# Fitting an antibody to IP18436p

The site on IP18436p, a fruit fly protein, posed a mixed chemical problem. Acidic D51, E78 and D83 shared a surface with aromatic F53, W68 and W76, and covering a carboxylate costs hydration that covering a ring does not.

Target sequence: MTFYLEHVLTGDRINLNEGIQILGRHSSCTWVLKYDYMSRYHALIHVNQGDIFIKEMETNNGIFLNYWPTRIGSSWCEVNVGDVLYFGVQLGIEHDGEIPNTFGIFTVKSSG

Starting antibody Fv: VH: QVQLVQSGAEVKKPGASVKVSCKASGYNFYRQSIHWVRQAPGQGLEWMGRIKFYPDNAKYAPRLQDRVTMTRDTSTSTVYMELSSLRSEDTAVYYCARLGLSRPELPDYWGQGTTVTVSS VL: DVVMTQSPLSLPVTLGQPASISCKSSQSVDDIYFPNELNWFQQRPGQSPRRLIYETSNRVSGVPDRFSGSGSGTDFTLKISRVEAEDVGVYYCMQRTPTGFTFGQGTRLEIK

Folding the sequences together gives this model.
């Protein structure tokens, strides 16, 4: 069983390996992601034997899970296959056009 | 809004197995883990394991992993916990719970508990 | 294996007075593969447990402000600033571990 994040528009994949991973714009991150509104050190992800947890690191724009109206914050939140993560952006803010492919919006997926 | 309703009390003999059901209603059952916690008479809480629905993924407490099996039926929104090779020390109230792990600031939800008595 | 040890095991308190419950982890946060997620639960007589505190010090929605949590490393504390009759019950700390969860043995709070 392997987990990954898949970008909802481009299909780009980010493997979620066992252990801790840092996502952000900074070159020292485990995954260097340059989507709009992403912070230098945006997210911390922990994969442990089939469990996936995420929390915000140093971000003003936050992370949003599915359709929840509030950011997930700095507490560890469990995510599951099929969940949608919004890095630095929130669906439901007035956005009259198509969602830009430069927004960090990913579905949690598995293969195995 | 969310409810977890468990099957009724069971009386078993040593060496038998018991299978307790936990039916979820309300919302979003399919993506969230269901945990099982037991409590022997006069004792504290013991975590037994959890099951996910997608993918079908169970994790068990190391002490119990040889005897516990958790399964699910997505068509009925029901999970099952089966404990085999029962002993008198397995006498307990068995709870299913949806712990608020996706949004930890929100309340968790617990079933009403199922009493399992193991006696000769 | 992580062991959580609570003290005291029995805590008689006069109504309106403060109460303090200690929980000690056998392993520090530096030795645990999974980040520390210390929770506190309450179980009223004849009822299922409910979670009061997540991530050491954060109250679950709907939990009264008289409950507070603190601590770090291996030492954690639940405080009730003014005990009310409805607070009678057993209190458990719980820590997430790489293999699952571990509860403390419980502290019975009674009105004297």
């Amino acid at each position: 069983m392997t987990f990954y994040l898949e970008h909802v528009l481009t299909g780009d994949r980010i493997n979620l390996n066992e252990g801790i991973q840092i996502l952000g714009r900074h070159s020292s991150c485990t995954w260097v992601l340059k989507y709009d509104y992403m912070s230098r050190y945006h997210a911390l992800i922990h994969v442990n034997q089939g469990d996936i947890f995420i929390k915000e690191m140093e971000t003003n724009n936050g992370i949003f899970l599915n359709y929840w109206p509030t950011r997930i914050g700095s507490s560890w939140c469990e995510v599951n296959v099929g969940d949608v993560l919004y890095f630095g952006v929130q669906l439901g803010i007035e956005h009259d056009g198509e969602i830009p492919n430069t927004f960090g919006i990913f579905t949690v997926k598995s293969s195995g | 809004q969310v409810q977890l309703v468990q099957s009724g009390a069971e009386v078993k003999k040593p060496g038998a197995s018991v299978k307790v059901s936990c039916k979820a209603s309300g919302y979003n059952f399919y993506r969230q883990s269901i945990h099982w916690v037991r409590q022997a008479p006069g004792q504290g809480l013991e975590w037994m394991g959890r099951i996910k629905f997608y993918p079908d993924n169970a994790k068990y407490a190391p002490r119990l992993q040889d005897r516990v099996t958790m399964t699910r039926d997505t068509s009925t929104s029901t999970v099952y916990m089966e404990l085999s090779s029962l002993r008198s020390e397995d006498t307990a109230v068995y709870y299913c719970a949806r712990l608020g792990l996706s949004r930890p600031e929100l309340p968790d939800y617990w079933g009403q508990g199922t009493t399992v008595t193991v006696s000769s | 294996d992580v062991v959580m040890t609570q003290s005291p095991l029995s805590l008689p308190v006069t109504l309106g007075q403060p109460a303090s419950i200690s929980c000690k982890s056998s392993q520090s946060v530096d030795d645990i593969y999974f980040p520390n997620e210390l929770n506190w639960f309450q179980q009223r007589p004849g009822q299922s447990p409910r979670r009061l505190i997540y991530e050491t010090s954060n109250r679950v929605s709907g939990v009264p402000d008289r409950f507070s949590g603190s601590g770090s490393g291996t030492d954690f504390t639940l405080k009730i600033s003014r005990v009310e009759a409805e607070d009678v019950g057993v209190y458990y700390c719980m820590q997430r571990t790489p293999t699952g969860f571990t509860f403390g043995q419980g502290t019975r709070l009674e009105i004297k």

All structures and binding outcomes here were computed, and none came from an assay. Antibody residues carry the prefix H: (heavy) or L: (light) and are numbered sequentially along each chain; unprefixed residues belong to the target. In each trial, a script made replacements in the best design so far, called the parent.

## Trial 1: H:R50Y

H:R50, in CDR-H2, formed a salt bridge with D51. With tyrosine there, predicted binding weakened sharply. The variant could not be placed reliably on the target, but losing a positive partner for D51 was a plausible cause.

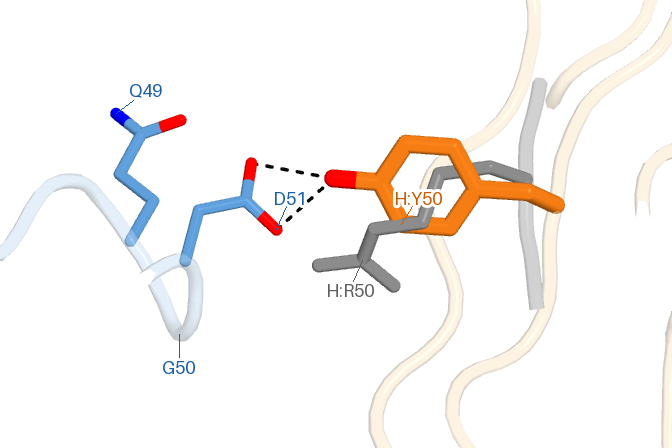
H:R50Y beside Q49, G50 and D51, with the old side chain gray, the new one orange and target residues blue. In every panel, a dashed line is a polar contact in that particular model; the text goes by what most predictions agree on, which may be fewer bonds.

## Trial 2: H:K52E/H:L101N/H:P104L/L:P98T

H:K52 paired with D51 and E78 and hydrogen-bonded to N80. In CDR-H3, H:L101 held E78 through packing and a backbone hydrogen bond, and H:P104 lay against C77. L:P98 grazed N48 and Q49. Modelled binding fell far below the parent's, and no dependable structure emerged. Placing glutamate near two acids probably caused repulsion, although that replacement was not isolated.

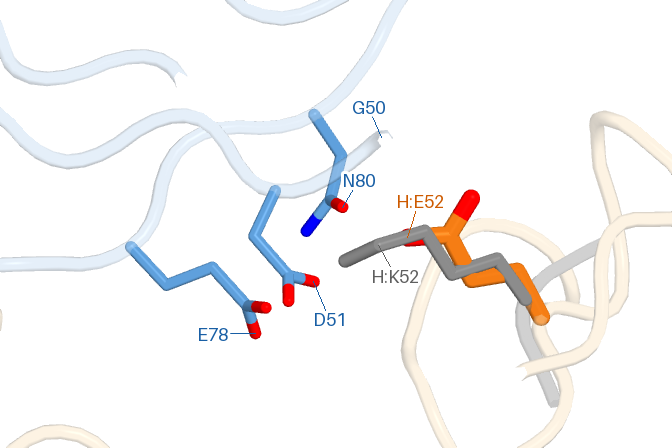
H:K52E laid onto the parent's pose, near D51, E78 and N80.

## Trial 3: H:S33K/H:N57Y/H:S102E/H:L106V

H:S33 and H:N57 lightly brushed E78 and G50, respectively; H:S102 hydrogen-bonded to the E78 backbone, and H:L106 rested on W68. These replacements made the antibody a much poorer predicted binder. Its pose was uncertain, leaving crowding, or a new acid near E78, as conjectures.

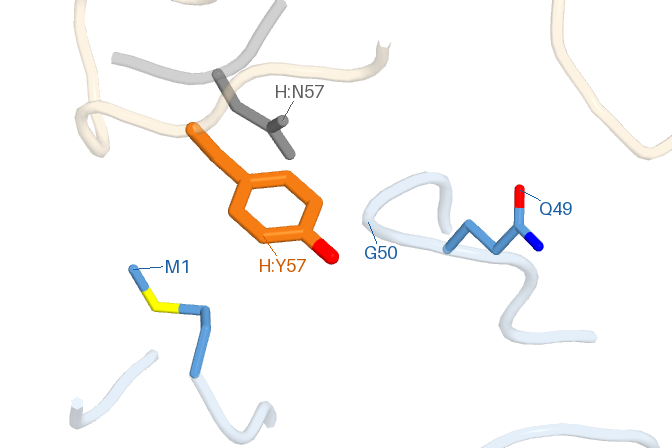
H:N57Y with M1, Q49 and G50.

## Trial 4: H:E105I

H:E105, in CDR-H3, had no persistent target contact. With isoleucine, computed binding held steady, and the parent was retained. The new side chain packed against W76, C77 and E78, but the pose shifted, forming some hydrogen bonds and breaking others. Gains and losses may have cancelled.

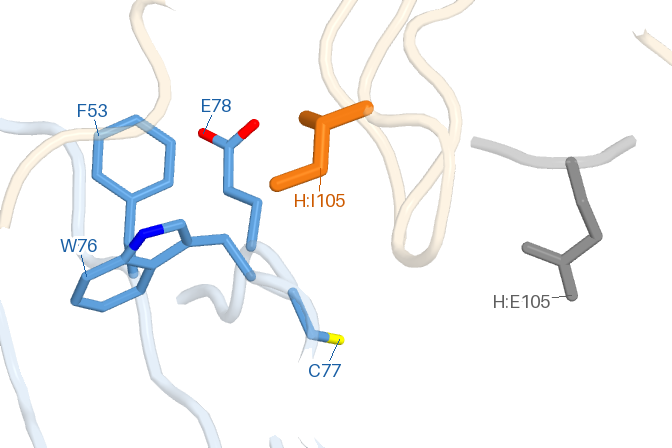
H:E105I near W76, C77 and E78, with the parent laid onto the new pose.

## Trial 5: H:R31Q

H:R31, in CDR-H1, made a salt bridge to D83 and hydrogen bonds to N80 and G82. In the model, binding moved neither up nor down, so arginine stayed. Glutamine kept the G82 backbone bond in a shifted pose but lost the salt bridge, suggesting that this charge pair contributed little overall.

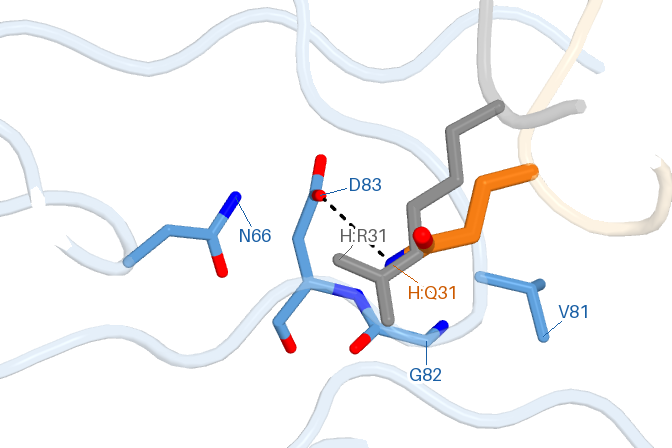
H:R31Q with V81, G82 and D83.

## Trial 6: H:R31L/H:R50Q/L:P35M/L:N58G

The two arginines paired with D83 and D51, L:P35 lay against W76, and L:N58 skimmed S75. The set was predicted to make the antibody bind far worse, with no trustworthy pose. As in trial 1, losing H:R50 was a reasonable suspect, though the other replacements could have contributed.

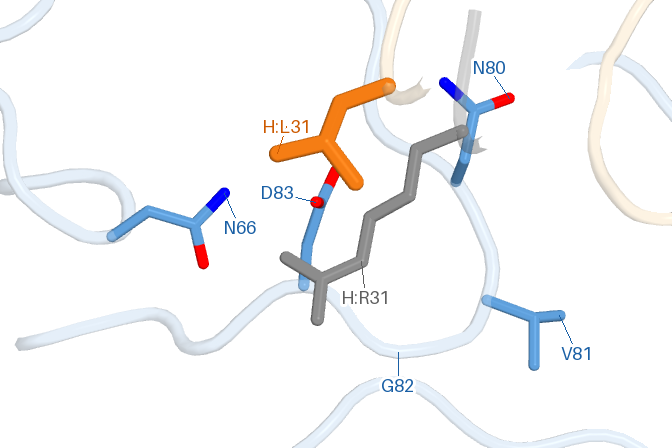
H:R31L with N80, G82 and D83.

## Trial 7: H:R31K/H:S102N/H:P104F

H:R31 engaged N80, G82 and D83, H:S102 the E78 backbone, and H:P104 C77. With these replacements, predicted binding improved, and the variant became the parent.

In a shifted pose, H:K31 preserved the D83 salt bridge, H:N102 met W68, and H:F104 packed against W68 and P69. H:P55 gained F3 and L:P35 gained F53, while H:L101 lost its backbone bond to E78 and H:L106 left W68. New aromatic packing may have outweighed the losses, but no single replacement could be credited.

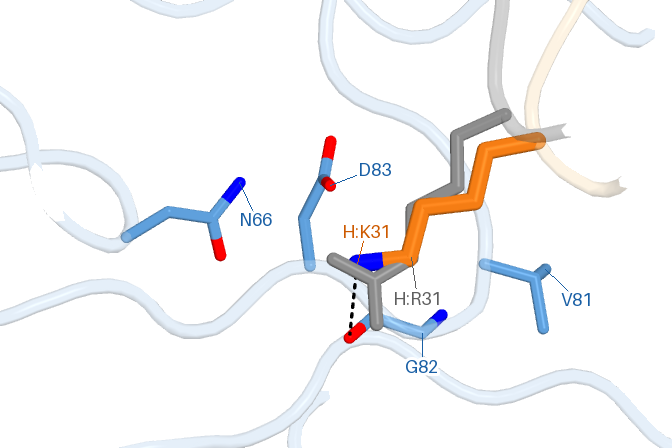
H:R31K with N66, G82 and D83.

## Trial 8: L:I32P

L:I32, in CDR-L1, made only glancing contact with L44, K55 and W76. Modelled binding rose above the parent's, and proline was carried forward. Its contacts were equally faint, and H:K52 lost a hydrogen bond to G50, so contacts did not explain the gain. Proline restricts backbone rotation and may have steadied the loop.

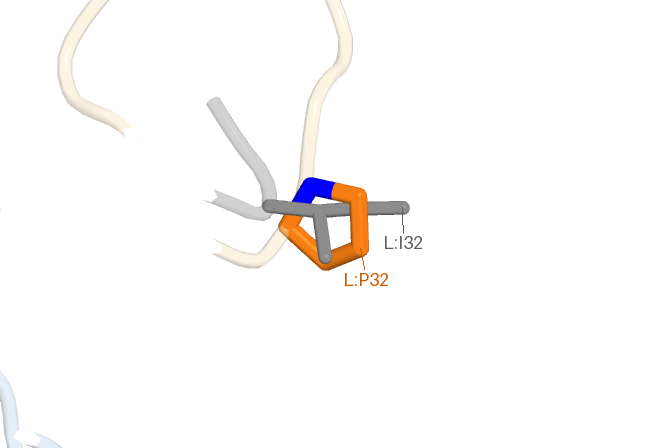
L:I32P, with no target residue close enough to be drawn.

## Trial 9: H:R103K

In this parent, H:R103 only brushed T70, R71, I72 and S75. Lysine left the antibody's expected binding essentially unchanged and was not kept. It found no lasting contact, suggesting that the arginine's loose contacts had been worth little.

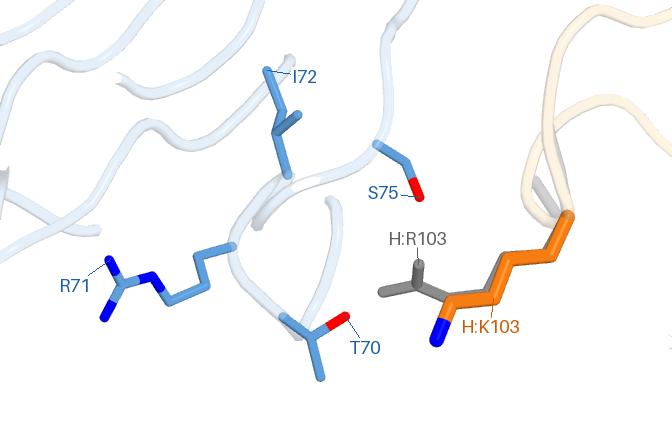
H:R103K with T70, R71, I72 and S75.

## Trial 10: H:N102Y/L:Y33F/L:E37M

H:N102 now hydrogen-bonded to the W76 backbone. L:Y33 packed against I20 and L44 and bonded through its backbone to H46, while L:E37 grazed W76. With the replacements, computed binding weakened greatly.

H:Y102 reached L65 and the E78 backbone, and L:M37 met F53, but L:F33 retained only I20. H:K52 and H:L101 also lost packing. The new contacts apparently failed to repay the disruption, whose source was not isolated.

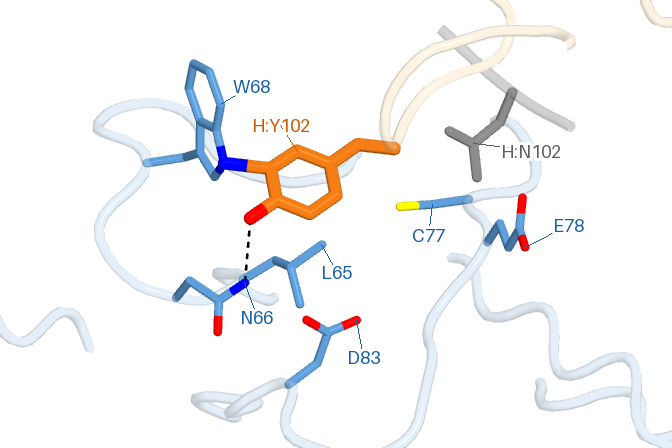
H:N102Y near L65, W68 and E78, with the parent laid onto the new pose.

## Trial 11: H:K31S

H:K31 paired with D83 and bonded through its backbone to N80. Predicted binding stayed level with the parent's, and lysine remained. Serine kept only the backbone bond. Like glutamine earlier, it implied that the salt bridge was dispensable, perhaps because water served D83 about as well.

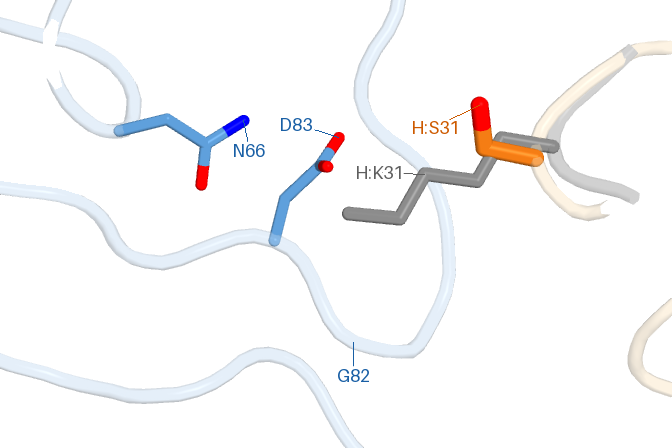
H:K31S with N66, G82 and D83.

## Trial 12: H:P55N/H:N102S/H:F104P/L:F34G

H:P55 nestled against M1, F3 and V81, H:N102 bonded to W76, H:F104 lay on W68, and L:F34 covered H46, N48 and F53. Replacing them made the antibody bind far worse in the model.

H:N55 kept only M1, H:S102 made faint contacts, H:P104 had no stable partner, and L:G34 offered just a backbone bond to W76. The combined loss of nonpolar surface was the likely cause.

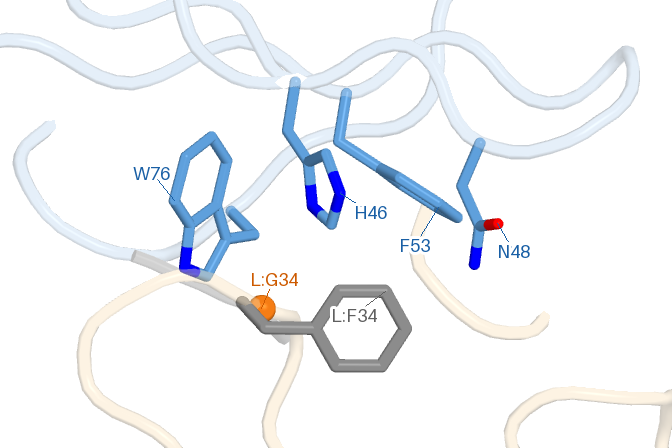
L:F34G with H46, N48, F53 and W76.

## Trial 13: H:S33N/L:F34L/L:E55Y

H:S33 skimmed E78, L:F34 spanned H46, N48 and F53, and L:E55, in CDR-L2, hydrogen-bonded to S75. With this set, predicted binding weakened.

H:N33 remained marginal, L:L34 reached only F53, and L:Y55 gave up the S75 bond. L:E37 also came close to the like-charged E78. Reduced packing, the lost bond and repulsion could each have mattered.

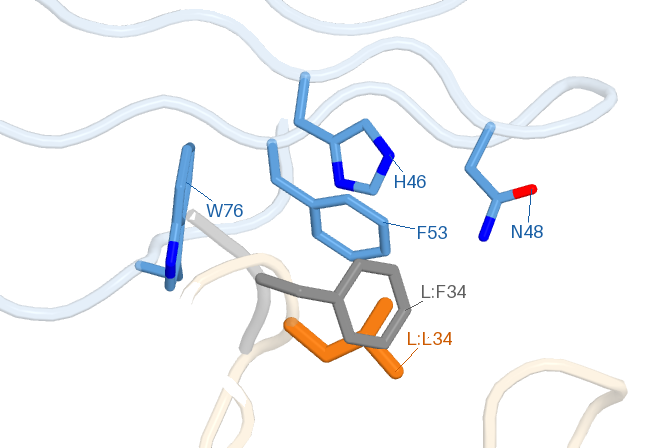
L:F34L with H46, N48, F53 and W76.

## Trial 14: H:L101P/H:R103K/L:P98L/L:T99G

H:L101 packed against F53, W76, C77 and E78, while H:R103 lay loosely near I72 and its neighbours. In CDR-L3, L:P98 grazed N48 and Q49, and L:T99 had no regular partner. Computed binding moved upward, and this variant became the parent.

H:P101 and L:G99 made no lasting contacts, but L:L98 covered H46, N48 and F53 as L:F34 left N48. H:K103 bonded to the I72 backbone, and H:F104 gained L65 and C77. Redistributed packing plausibly more than made up for H:L101. H:R103K alone had been neutral, so the gain apparently required at least one of the other replacements.

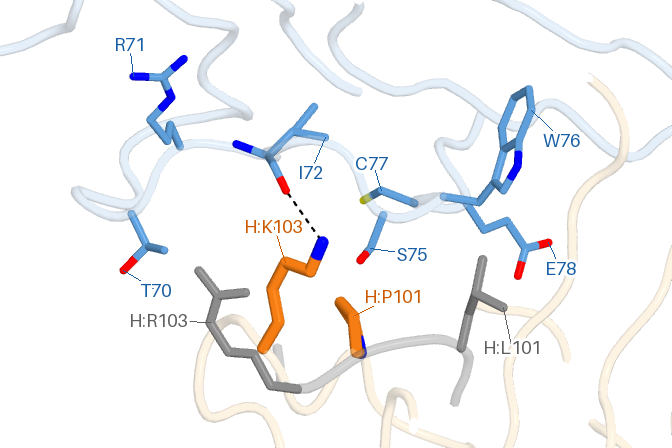
H:R103K and H:L101P with I72, W76, C77 and E78.

## Trial 15: H:Y54R/H:P55Y/L:R96Y

H:Y54 brushed V81, H:P55 contacted M1, F3 and V81, and L:R96 leaned on F53. The altered antibody was predicted to bind no differently, and the parent stood. Both new tyrosines preserved their predecessors' packing partners. H:R54 gained packing and a backbone hydrogen bond at V81, while H:N57 lost M1, possibly an even exchange.

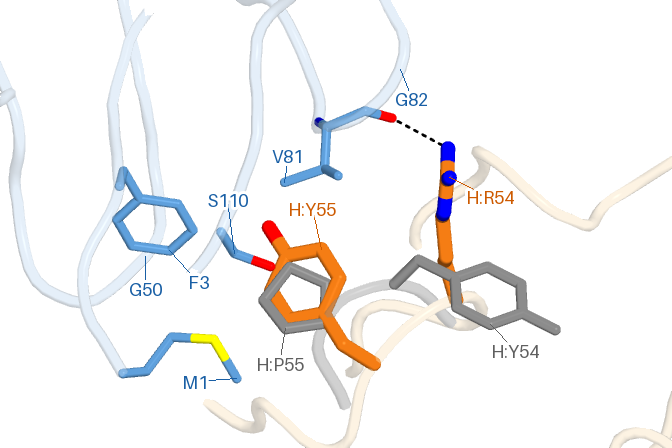
H:P55Y and H:Y54R with M1, F3 and V81.

## The resulting design

The best design came from trial 14 and carried H:R31K/H:L101P/H:S102N/H:R103K/H:P104F/L:I32P/L:P98L/L:T99G. Its predicted binding was far better than the starting antibody's, and its interface was modelled with confidence.

Final sequence: VH: QVQLVQSGAEVKKPGASVKVSCKASGYNFYKQSIHWVRQAPGQGLEWMGRIKFYPDNAKYAPRLQDRVTMTRDTSTSTVYMELSSLRSEDTAVYYCARLGPNKFELPDYWGQGTTVTVSS VL: DVVMTQSPLSLPVTLGQPASISCKSSQSVDDPYFPNELNWFQQRPGQSPRRLIYETSNRVSGVPDRFSGSGSGTDFTLKISRVEAEDVGVYYCMQRTLGGFTFGQGTRLEIK

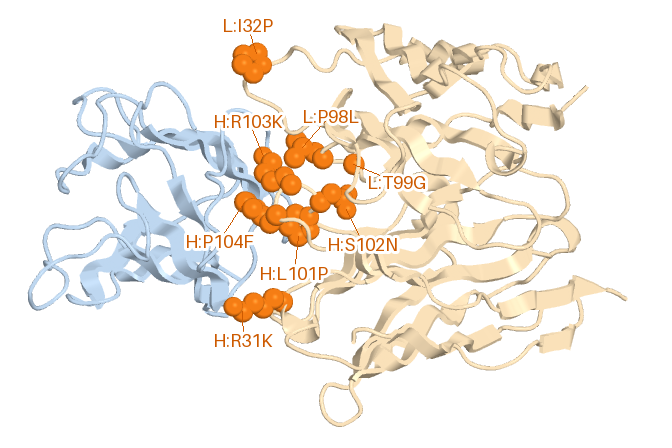
The final complex, with the target pale blue, the antibody pale orange and side chains that differ from the start as orange spheres.

## What the predictions favored

The predictions favored positive side chains at H:R50, H:K52 and H:K59 around D51, with H:K52 also pairing with E78. Charge opposite D83 appeared optional, since glutamine and serine were tolerated at H:31.

They also favored broad nonpolar coverage: aromatic H:F104 against L65, W68 and C77; L:Y33 against I20 and L44; and L:F34, L:P35 and L:L98 over the H46, F53 and W76 surface. Proline or tyrosine at H:55 suited M1, F3 and V81. These preferences were inferred from grouped replacements; only proline at L:32 improved predicted binding alone.

The changes to avoid were removing or reversing positive charge near D51 and, on evidence from grouped replacements, shrinking the rings at L:34 and H:104. Added contacts offered no assurance of better predicted binding when existing ones were lost in exchange.